# Nanobody design against HypA

The target is the archaeal hydrogenase maturation factor HypA.

Target sequence: MHEWALAKGVISTALEVAEEKGATGIEKINIKIGSLQDVERDIFEYALGEISSGTLAEGSEMNIETVTAELECRVCGEEWEFDESKEELDEEETESIHFIPDLAHSYIRCPNCSSPDFKIEKGRGVWLDSVELRSDDSGS

Starting nanobody sequence: QVQLVESGGGLVRTGGSLRLSCAASGSDSDIFFAKWYRQAPGLQREWIATIGSGGGTNYASSVEGRFTGSRENEETVYLYLNNLEPEDTAVYYCEVVIYETLRSYWGQGTQVTVSS

Predicted complex (target, then binder):
């Protein structure tokens, strides 16, 4: 399942950060999800909890925010943000992109030249934004 | 089969720069996310950077501000090494998770040597 692999990537990176800084606990994990990422939120959140169990990440606050996709036209170089709430996509089109993200090229056009040929700079993927560590061990 | 190739290492003077590359090859070898590590002689391998599946990056404090990870495309990530010091001398490794397989792959390592 993609959700479990994505959750593992986030938690493993948070643990790397905590280990590198010598922390004894993680208070909050801030996670970004691209608005075009094919992920079931309930499954992803469950996976985060299960993978963090027994680690420094156990019991941490998980903050998940959706990030607007950033696009660049391959024809004219125009850069723009894709926000599903601001686009004229119907519910079926929006759901199609979430389940089959490669279909984004069928619905989305460059606002400058109307080309369907663009790349997604951001807006797919799940990544660690930041980690808030417990400070009690900094005891200098 | 997915094959992961690291490149871009070499000998450079203090203050110099290098660009390391980690490329997945084989049909449909899209990188989900990548982590960069290094191992100096006699030391444990240390994590230095993560390039997330969305292109977001995280760095170890020892390299933050000097190293920049980026995604070139679906199959290739880079690590830009700037303001190199002799302490950065190590074998640099990438570990990637490939979208199509959901499995982790390691590169062979590329040597970076920084001379004074």
């Amino acid at each position: 399942m993609h959700e479990w692999a994505l959750a593992k990537g986030v938690i493993s990176t948070a643990l790397e950060v905590a280990e590198e800084k010598g922390a004894t606990g993680i208070e909050k994990i801030n996670i970004k999800i691209g608005s075009l990422q094919d992920v079931e939120r309930d499954i992803f959140e469950y996976a985060l909890g299960e993978i963090s169990s027994g680690t420094l990440a156990e019991g941490s606050e998980m903050n998940i925010e959706t990030v607007t996709a950033e696009l660049e036209c391959r024809v004219c170089g125009e850069e723009w943000e894709f926000d599903e709430s601001k686009e004229e996509l119907d519910e079926e089109e929006t759901e199609s992109i979430h389940f089959i993200p490669d279909l984004a090229h069928s619905y989305i056009r460059c606002p400058n030249c109307s080309s369907p040929d663009f790349k997604i700079e951001k807006g797919r993927g799940v990544w660690l934004d930041s980690v808030e560590l417990r400070s009690d061990d900094s005891g200098s | 089969q997915v094959q992961l190739v690291e490149s871009g290492g070499g000998l450079v003077r203090t203050g110099g720069s290098l660009r390391l590359s980690c490329a997945a090859s084989g049909s449909d070898s899209d990188i989900f996310f990548a982590k960069w590590y290094r191992q100096a002689p006699g030391l444990q391998r240390e994590w230095i950077a993560t390039i997330g599946s969305g292109g977001g990056t995280n760095y170890a404090s020892s390299v933050e501000g000097r190293f920049t990870g980026s995604r070139e495309n679906e199959e290739t990530v880079y690590l830009y090494l700037n303001n190199l010091e002799p302490e950065d001398t190590a074998v640099y490794y990438c570990e990637v998770v490939i979208y199509e397989t959901l499995r982790s792959y390691w590169g062979q390592g590329t040597q970076v040597t920084v001379s004074s």

All structures and binding changes here come from a structure prediction model and its scoring of the interface, not from experiments.

## CDR3 and CDR2 at the first helix and nearby strand

Step 1, Val97→Phe in the binder's CDR3, is predicted to boost binding and becomes the incumbent, the design on which further mutations are made. Valine has no consistent partner, whereas phenylalanine lies against Ala5 and Lys8 on the target's first helix. The larger side chain probably spans a gap that valine leaves open in this design.

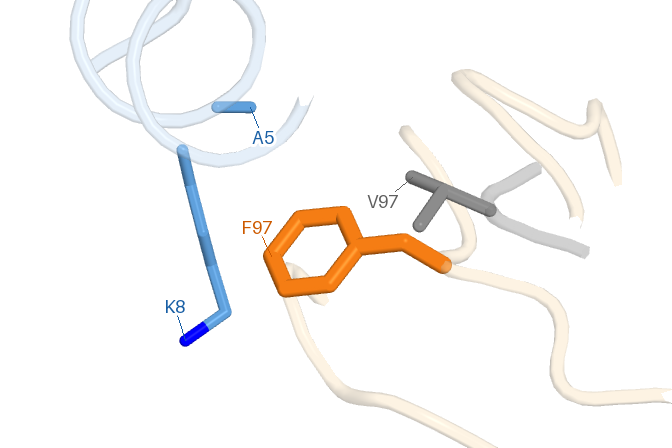
Val97→Phe beside target Ala5 and Lys8, with the old side chain gray, the new one orange and target residues blue. Dashes in these pictures mark polar contacts in a single prediction; the description keeps to bonds found in a majority of the models.

Step 2, Ser53→Trp in CDR2, leaves computed binding about level, so serine stays. Serine hydrogen-bonds to the backbone of target Val126. Tryptophan pairs with that residue backbone to backbone, rests against target Leu6 and Gly125, and hydrogen-bonds to target Gln37. These extra contacts bring no clear benefit.

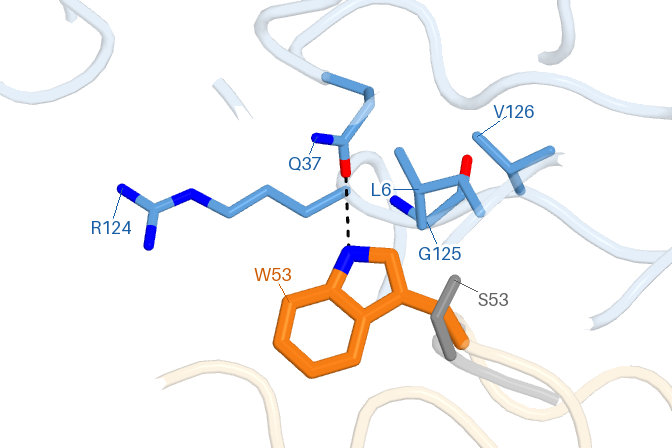
Ser53→Trp with target Leu6, Gln37, Gly125 and Val126.

In step 3, Tyr99→Asp in CDR3 is predicted to diminish binding greatly and is dropped. Tyrosine leans on target His2, while the aspartate variant cannot be placed reliably on the target. This incumbent may depend on the ring's contact, though there is no trustworthy structure to confirm it.

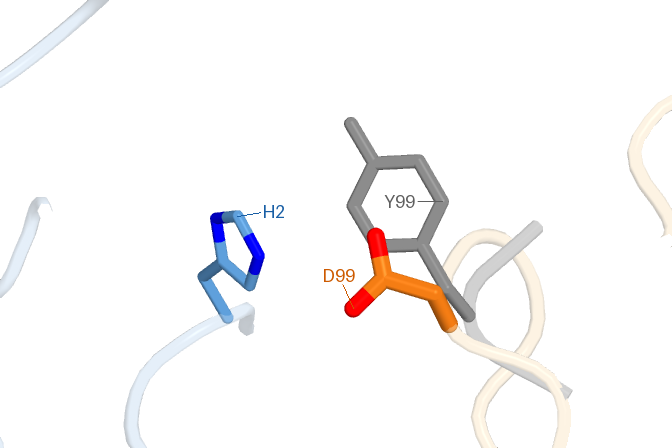
Tyr99→Asp near target His2, with the variant laid onto the earlier design's pose.

## CDR1 along the helix face

With Lys35→Thr in CDR1, step 4, computed binding goes down and the incumbent stands. Lysine forms a salt bridge with target Glu16, and the threonine variant has no dependable binding arrangement. A plausible reading is that threonine gives up the charge pair and is too short to supply anything in its place.

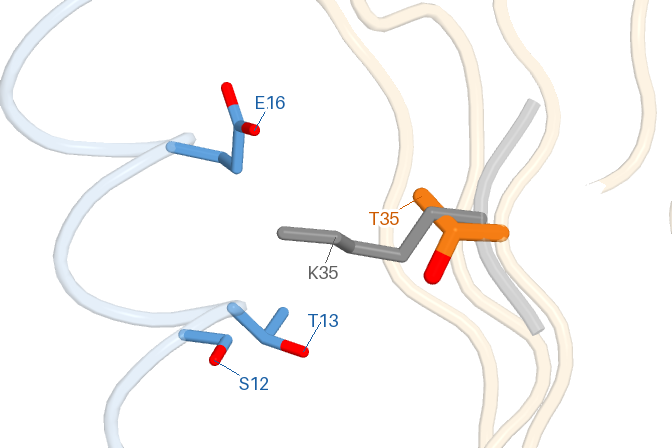
Lys35→Thr with target Ser12, Thr13 and Glu16.

Step 5, Phe33→His in CDR1, is far inferior by the score and is discarded. Phenylalanine covers target Lys8 and Gly9, where glycine's lack of a side chain leaves room for a ring against the helix. The histidine variant's placement is uncertain. Its smaller, more polar ring may be a poor match for that surface.

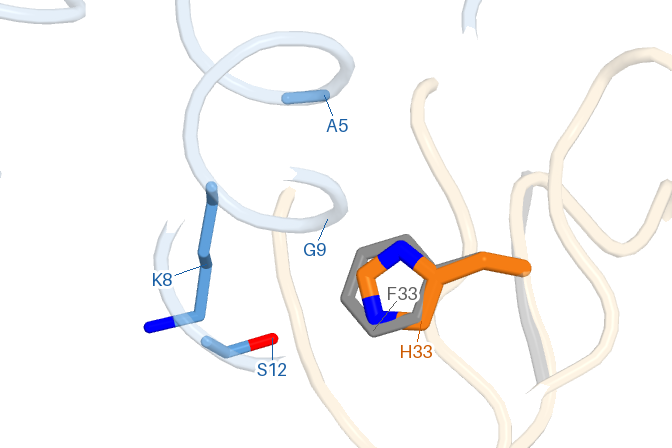
Phe33→His near target Ala5, Lys8, Gly9 and Ser12, with the variant laid onto the earlier design's pose.

Step 6 makes Lys35→Trp, and the variant is predicted to bind more tightly, becoming the incumbent. The salt bridge to target Glu16 gives way to packing on target Gly9 and a hydrogen bond to target Thr13. Nearby, binder Phe33 trades target Lys8 for Val10, binder Ser53 gains a backbone pairing with target Val126, and binder Thr50 loses its hydrogen bond to Thr13. The salt bridge thus seems dispensable if something replaces it: tryptophan offers a broad ring and a hydrogen-bond donor at a reach threonine lacks.

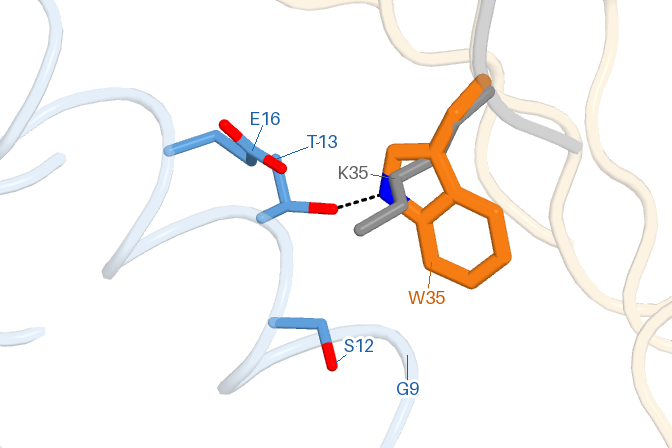
Lys35→Trp with target Gly9, Ser12, Thr13 and Glu16.

Phe33→Gln, step 7, is predicted to diminish binding, and phenylalanine is retained. The ring sits among target Leu6, Gly9 and Val10. With glutamine the binder docks differently, and this residue meets target Ser130 and Val131, hydrogen-bonding to the latter's backbone. As with histidine, a polar side chain appears unable to hold the nonpolar patch on the helix.

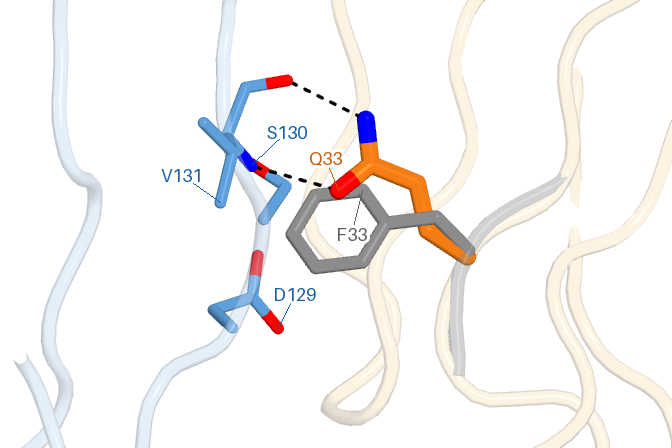
Phe33→Gln near target Asp129, Ser130 and Val131, with the old binder laid onto the new pose.

## The loops around the target's N-terminal end

Step 8 tries Tyr99→Asp again; computed binding goes up, and the mutation is carried forward. Tyrosine's packing against target His2 shrinks to a glancing contact, which does not explain the gain. The only sequence difference from step 3 is binder Trp35, so a better anchored CDR1 may make the tyrosine unnecessary. One mutation can have opposite predicted effects in two nearly identical designs.

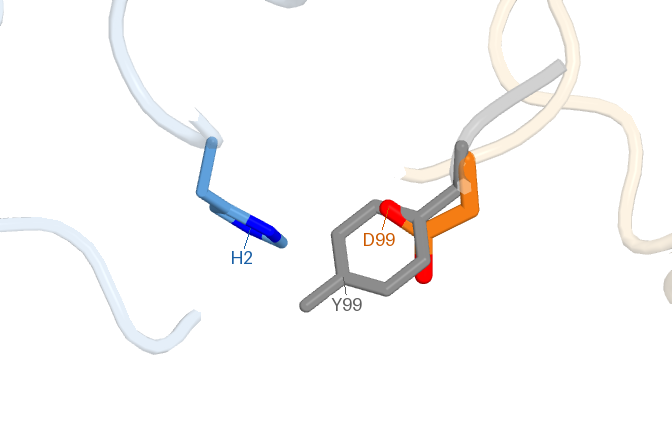
Tyr99→Asp beside target His2.

Step 9, Ser53→Arg, is inferior by the score and is set aside. The backbone hydrogen bond to target Val126 and the contact with target Gly125 survive, while packing shifts from Val126 to target Leu6. Since tryptophan is tolerated in step 2, bulk alone is an unlikely cause. Positive charge near target Arg124 may be the difficulty.

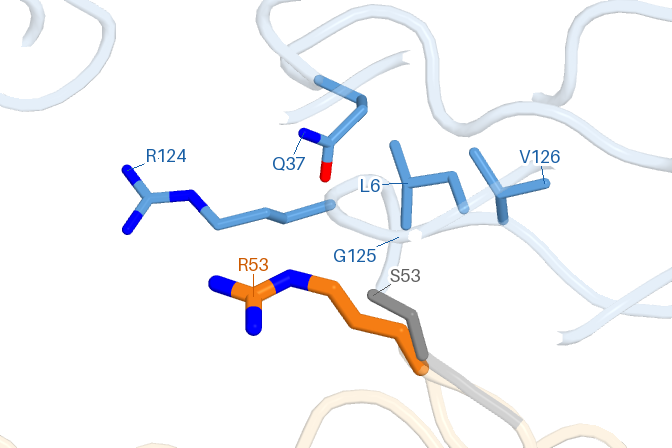
Ser53→Arg with target Leu6, Arg124, Gly125 and Val126.

In step 10, Phe32→Leu in CDR1 makes little difference to the score, and the incumbent is unchanged. Phenylalanine touches target His2, Ala5 and Leu6, and leucine keeps Ala5 and Leu6. Nonpolar cover of this part of the helix seems sufficient, with or without an aromatic ring.

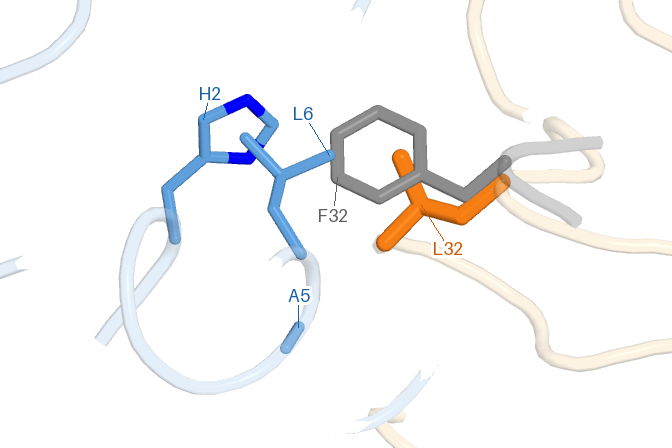
Phe32→Leu with target His2, Ala5 and Leu6.

Step 11, Ile98→Asp in CDR3, is superior by the score and joins the incumbent. Neither side chain makes a lasting contact with the target, although binder Phe33 now also reaches target Val126. The effect may be indirect, through the shape of the loop or the seating of the binder, but the contacts leave the cause open.

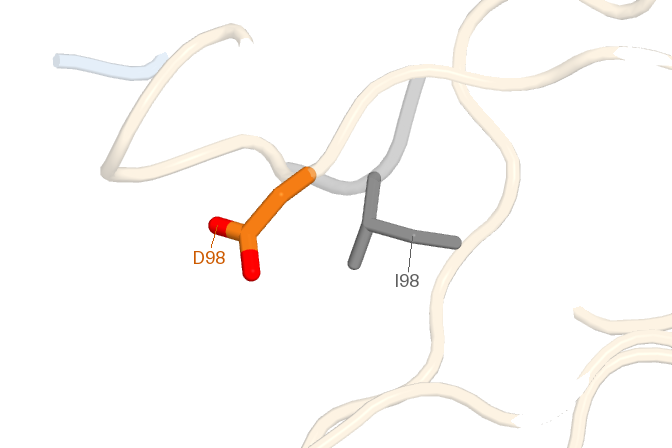
Ile98→Asp, with the old binder laid onto the new pose and no target residue close enough to draw.

Step 12 is the reversal Phe97→Val, and computed binding holds about steady, so phenylalanine remains. Both residues now lie against target Lys8, which valine does not consistently do in the starting design. The intervening mutations may have seated CDR3 so that the smaller side chain is enough.

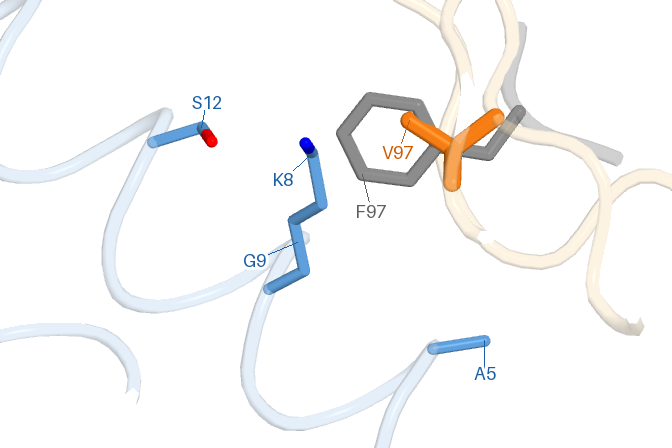
Phe97→Val with target Ala5, Lys8, Gly9 and Ser12.

## The strand edge and the adjoining helix

Ser53→Gly, step 13, is roughly equal by the score and is not adopted. Glycine loses serine's packing on target Gly125 and Val126 but preserves the backbone hydrogen bond to Val126. Binder Gly54 gains a backbone pairing with target Arg124, and binder Phe33 reaches target Trp127. Position 53 appears to work mainly through its main chain, though these new contacts could also offset a loss.

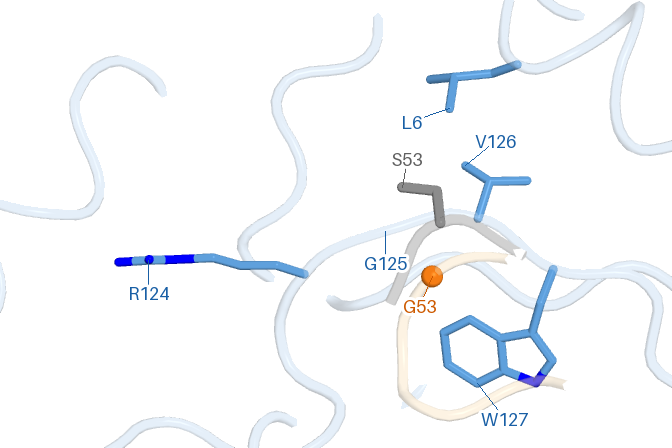
Ser53→Gly with target Arg124, Gly125, Val126 and Trp127.

Step 14 introduces Phe33→Ile, which is predicted to bind far more weakly and is rejected. Phenylalanine bridges target Leu6, Gly9, Val10 and Val126, whereas isoleucine only grazes Leu6. Binder Ser53 also loses its contact with target Gly125 and its backbone bond to Val126, and binder Trp47 leaves target Glu20, although binder Thr50 regains its hydrogen bond to target Thr13. Hydrophobicity alone is apparently not enough here, and the flat shape and reach of the ring probably matter too.

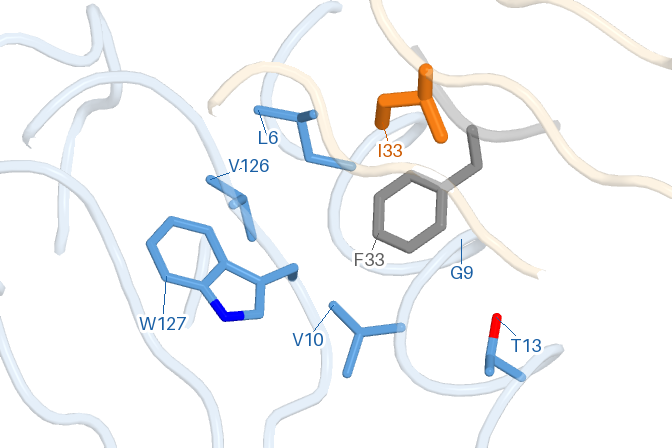
Phe33→Ile with target Leu6, Gly9, Val10 and Val126.

After Gly54→Asp in CDR2, step 15, computed binding goes down, so glycine stays. Glycine only brushes target Arg124 and Gly125, while aspartate presses against both and against target Trp127. Binder Thr50 again hydrogen-bonds to target Thr13. However, binder Ser53 loses its packing on Gly125 and Val126, and its main-chain pairing with target Val126 gives way to another hydrogen bond to that backbone. The added side chain seems to disturb how CDR2 lies along the strand.

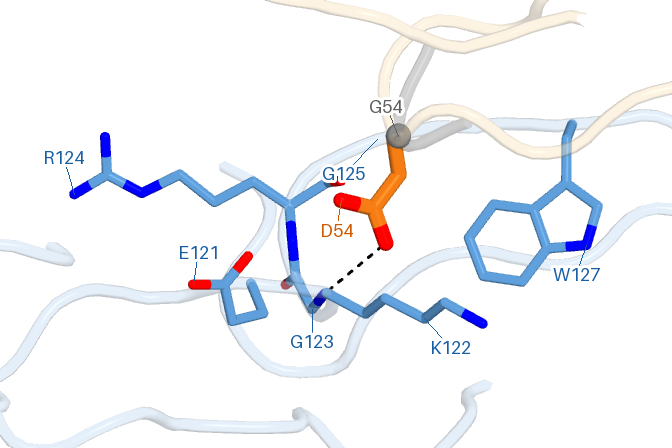
Gly54→Asp with target Arg124, Gly125 and Trp127.

Step 16, Thr50→His in CDR2, is predicted to diminish binding sharply and is not kept. Threonine sits against target Thr13, and the model cannot settle on a placement for the histidine variant. The larger ring may crowd a spot where binder Trp35 and Asn58 also meet Thr13.

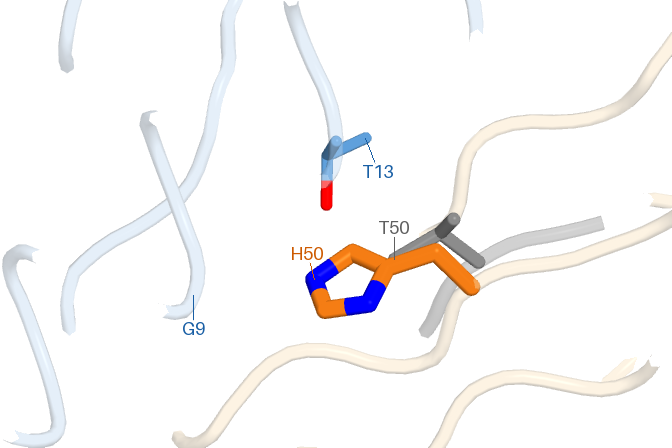
Thr50→His with target Gly9 and Thr13.

In step 17, Asp99→Val in CDR3 leaves predicted binding essentially unchanged, and aspartate is retained. A hydrogen bond to target His2 is exchanged for packing on target His2 and Ala5, while binder Phe33 loses touch with target Val126. In this background, a polar and a nonpolar contact seem to serve about equally well.

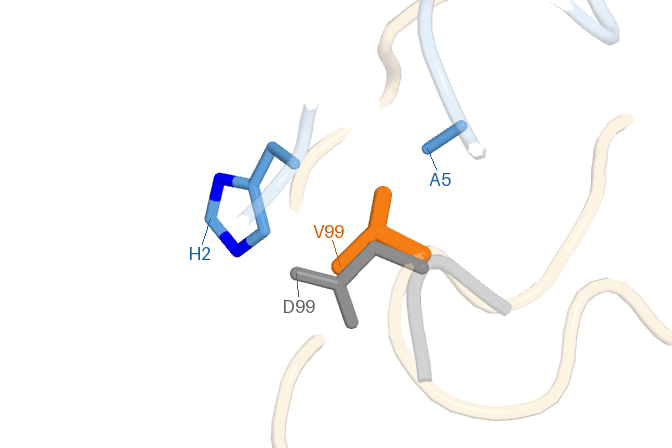
Asp99→Val with target His2 and Ala5.

## The whole interface

The best design is the incumbent from step 11, carrying Lys35→Trp + Val97→Phe + Ile98→Asp + Tyr99→Asp. It is predicted to bind far more tightly than the starting nanobody, and its interface is modelled with confidence.

Final sequence: QVQLVESGGGLVRTGGSLRLSCAASGSDSDIFFAWWYRQAPGLQREWIATIGSGGGTNYASSVEGRFTGSRENEETVYLYLNNLEPEDTAVYYCEVFDDETLRSYWGQGTQVTVSS

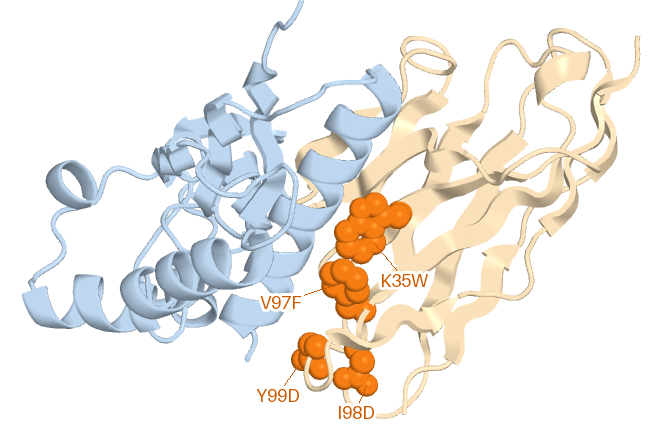
The final complex, with the target pale blue, the binder pale orange and the side chains that differ from the start as orange spheres.

The predictions favor a binder that covers HypA's first helix with aromatic side chains and pairs its backbone with the strand at target Val126. At the center, binder position 33 prefers phenylalanine over every alternative tried. Position 35 does best with tryptophan, which combines packing on target Gly9 and Ser12 with a hydrogen bond to Thr13, and position 50 favors compact threonine over histidine. Along the strand, binder position 53 tolerates serine, glycine or, in an earlier background, tryptophan, while position 54 favors glycine over aspartate.

Toward the target's N-terminus the requirements are looser. Binder position 32 accepts phenylalanine or leucine, and once the other mutations are present, 97 accepts phenylalanine or valine and 99 aspartate or valine. Aspartate is favored at 98 despite having no steady contact. Other modelled contacts are untested by mutation: binder Tyr37, Trp47, Ala60 and Ser61 hold the helix around target Glu16 and Glu20, binder Asn58 meets target Thr13 and Leu128, and binder Leu102 meets target Trp4, Ala5 and Lys8.

In the binder, the predictions argue against histidine, glutamine or isoleucine at 33, threonine at 35, histidine at 50, arginine at 53 and aspartate at 54, and against aspartate at 99 before Trp35 is in place.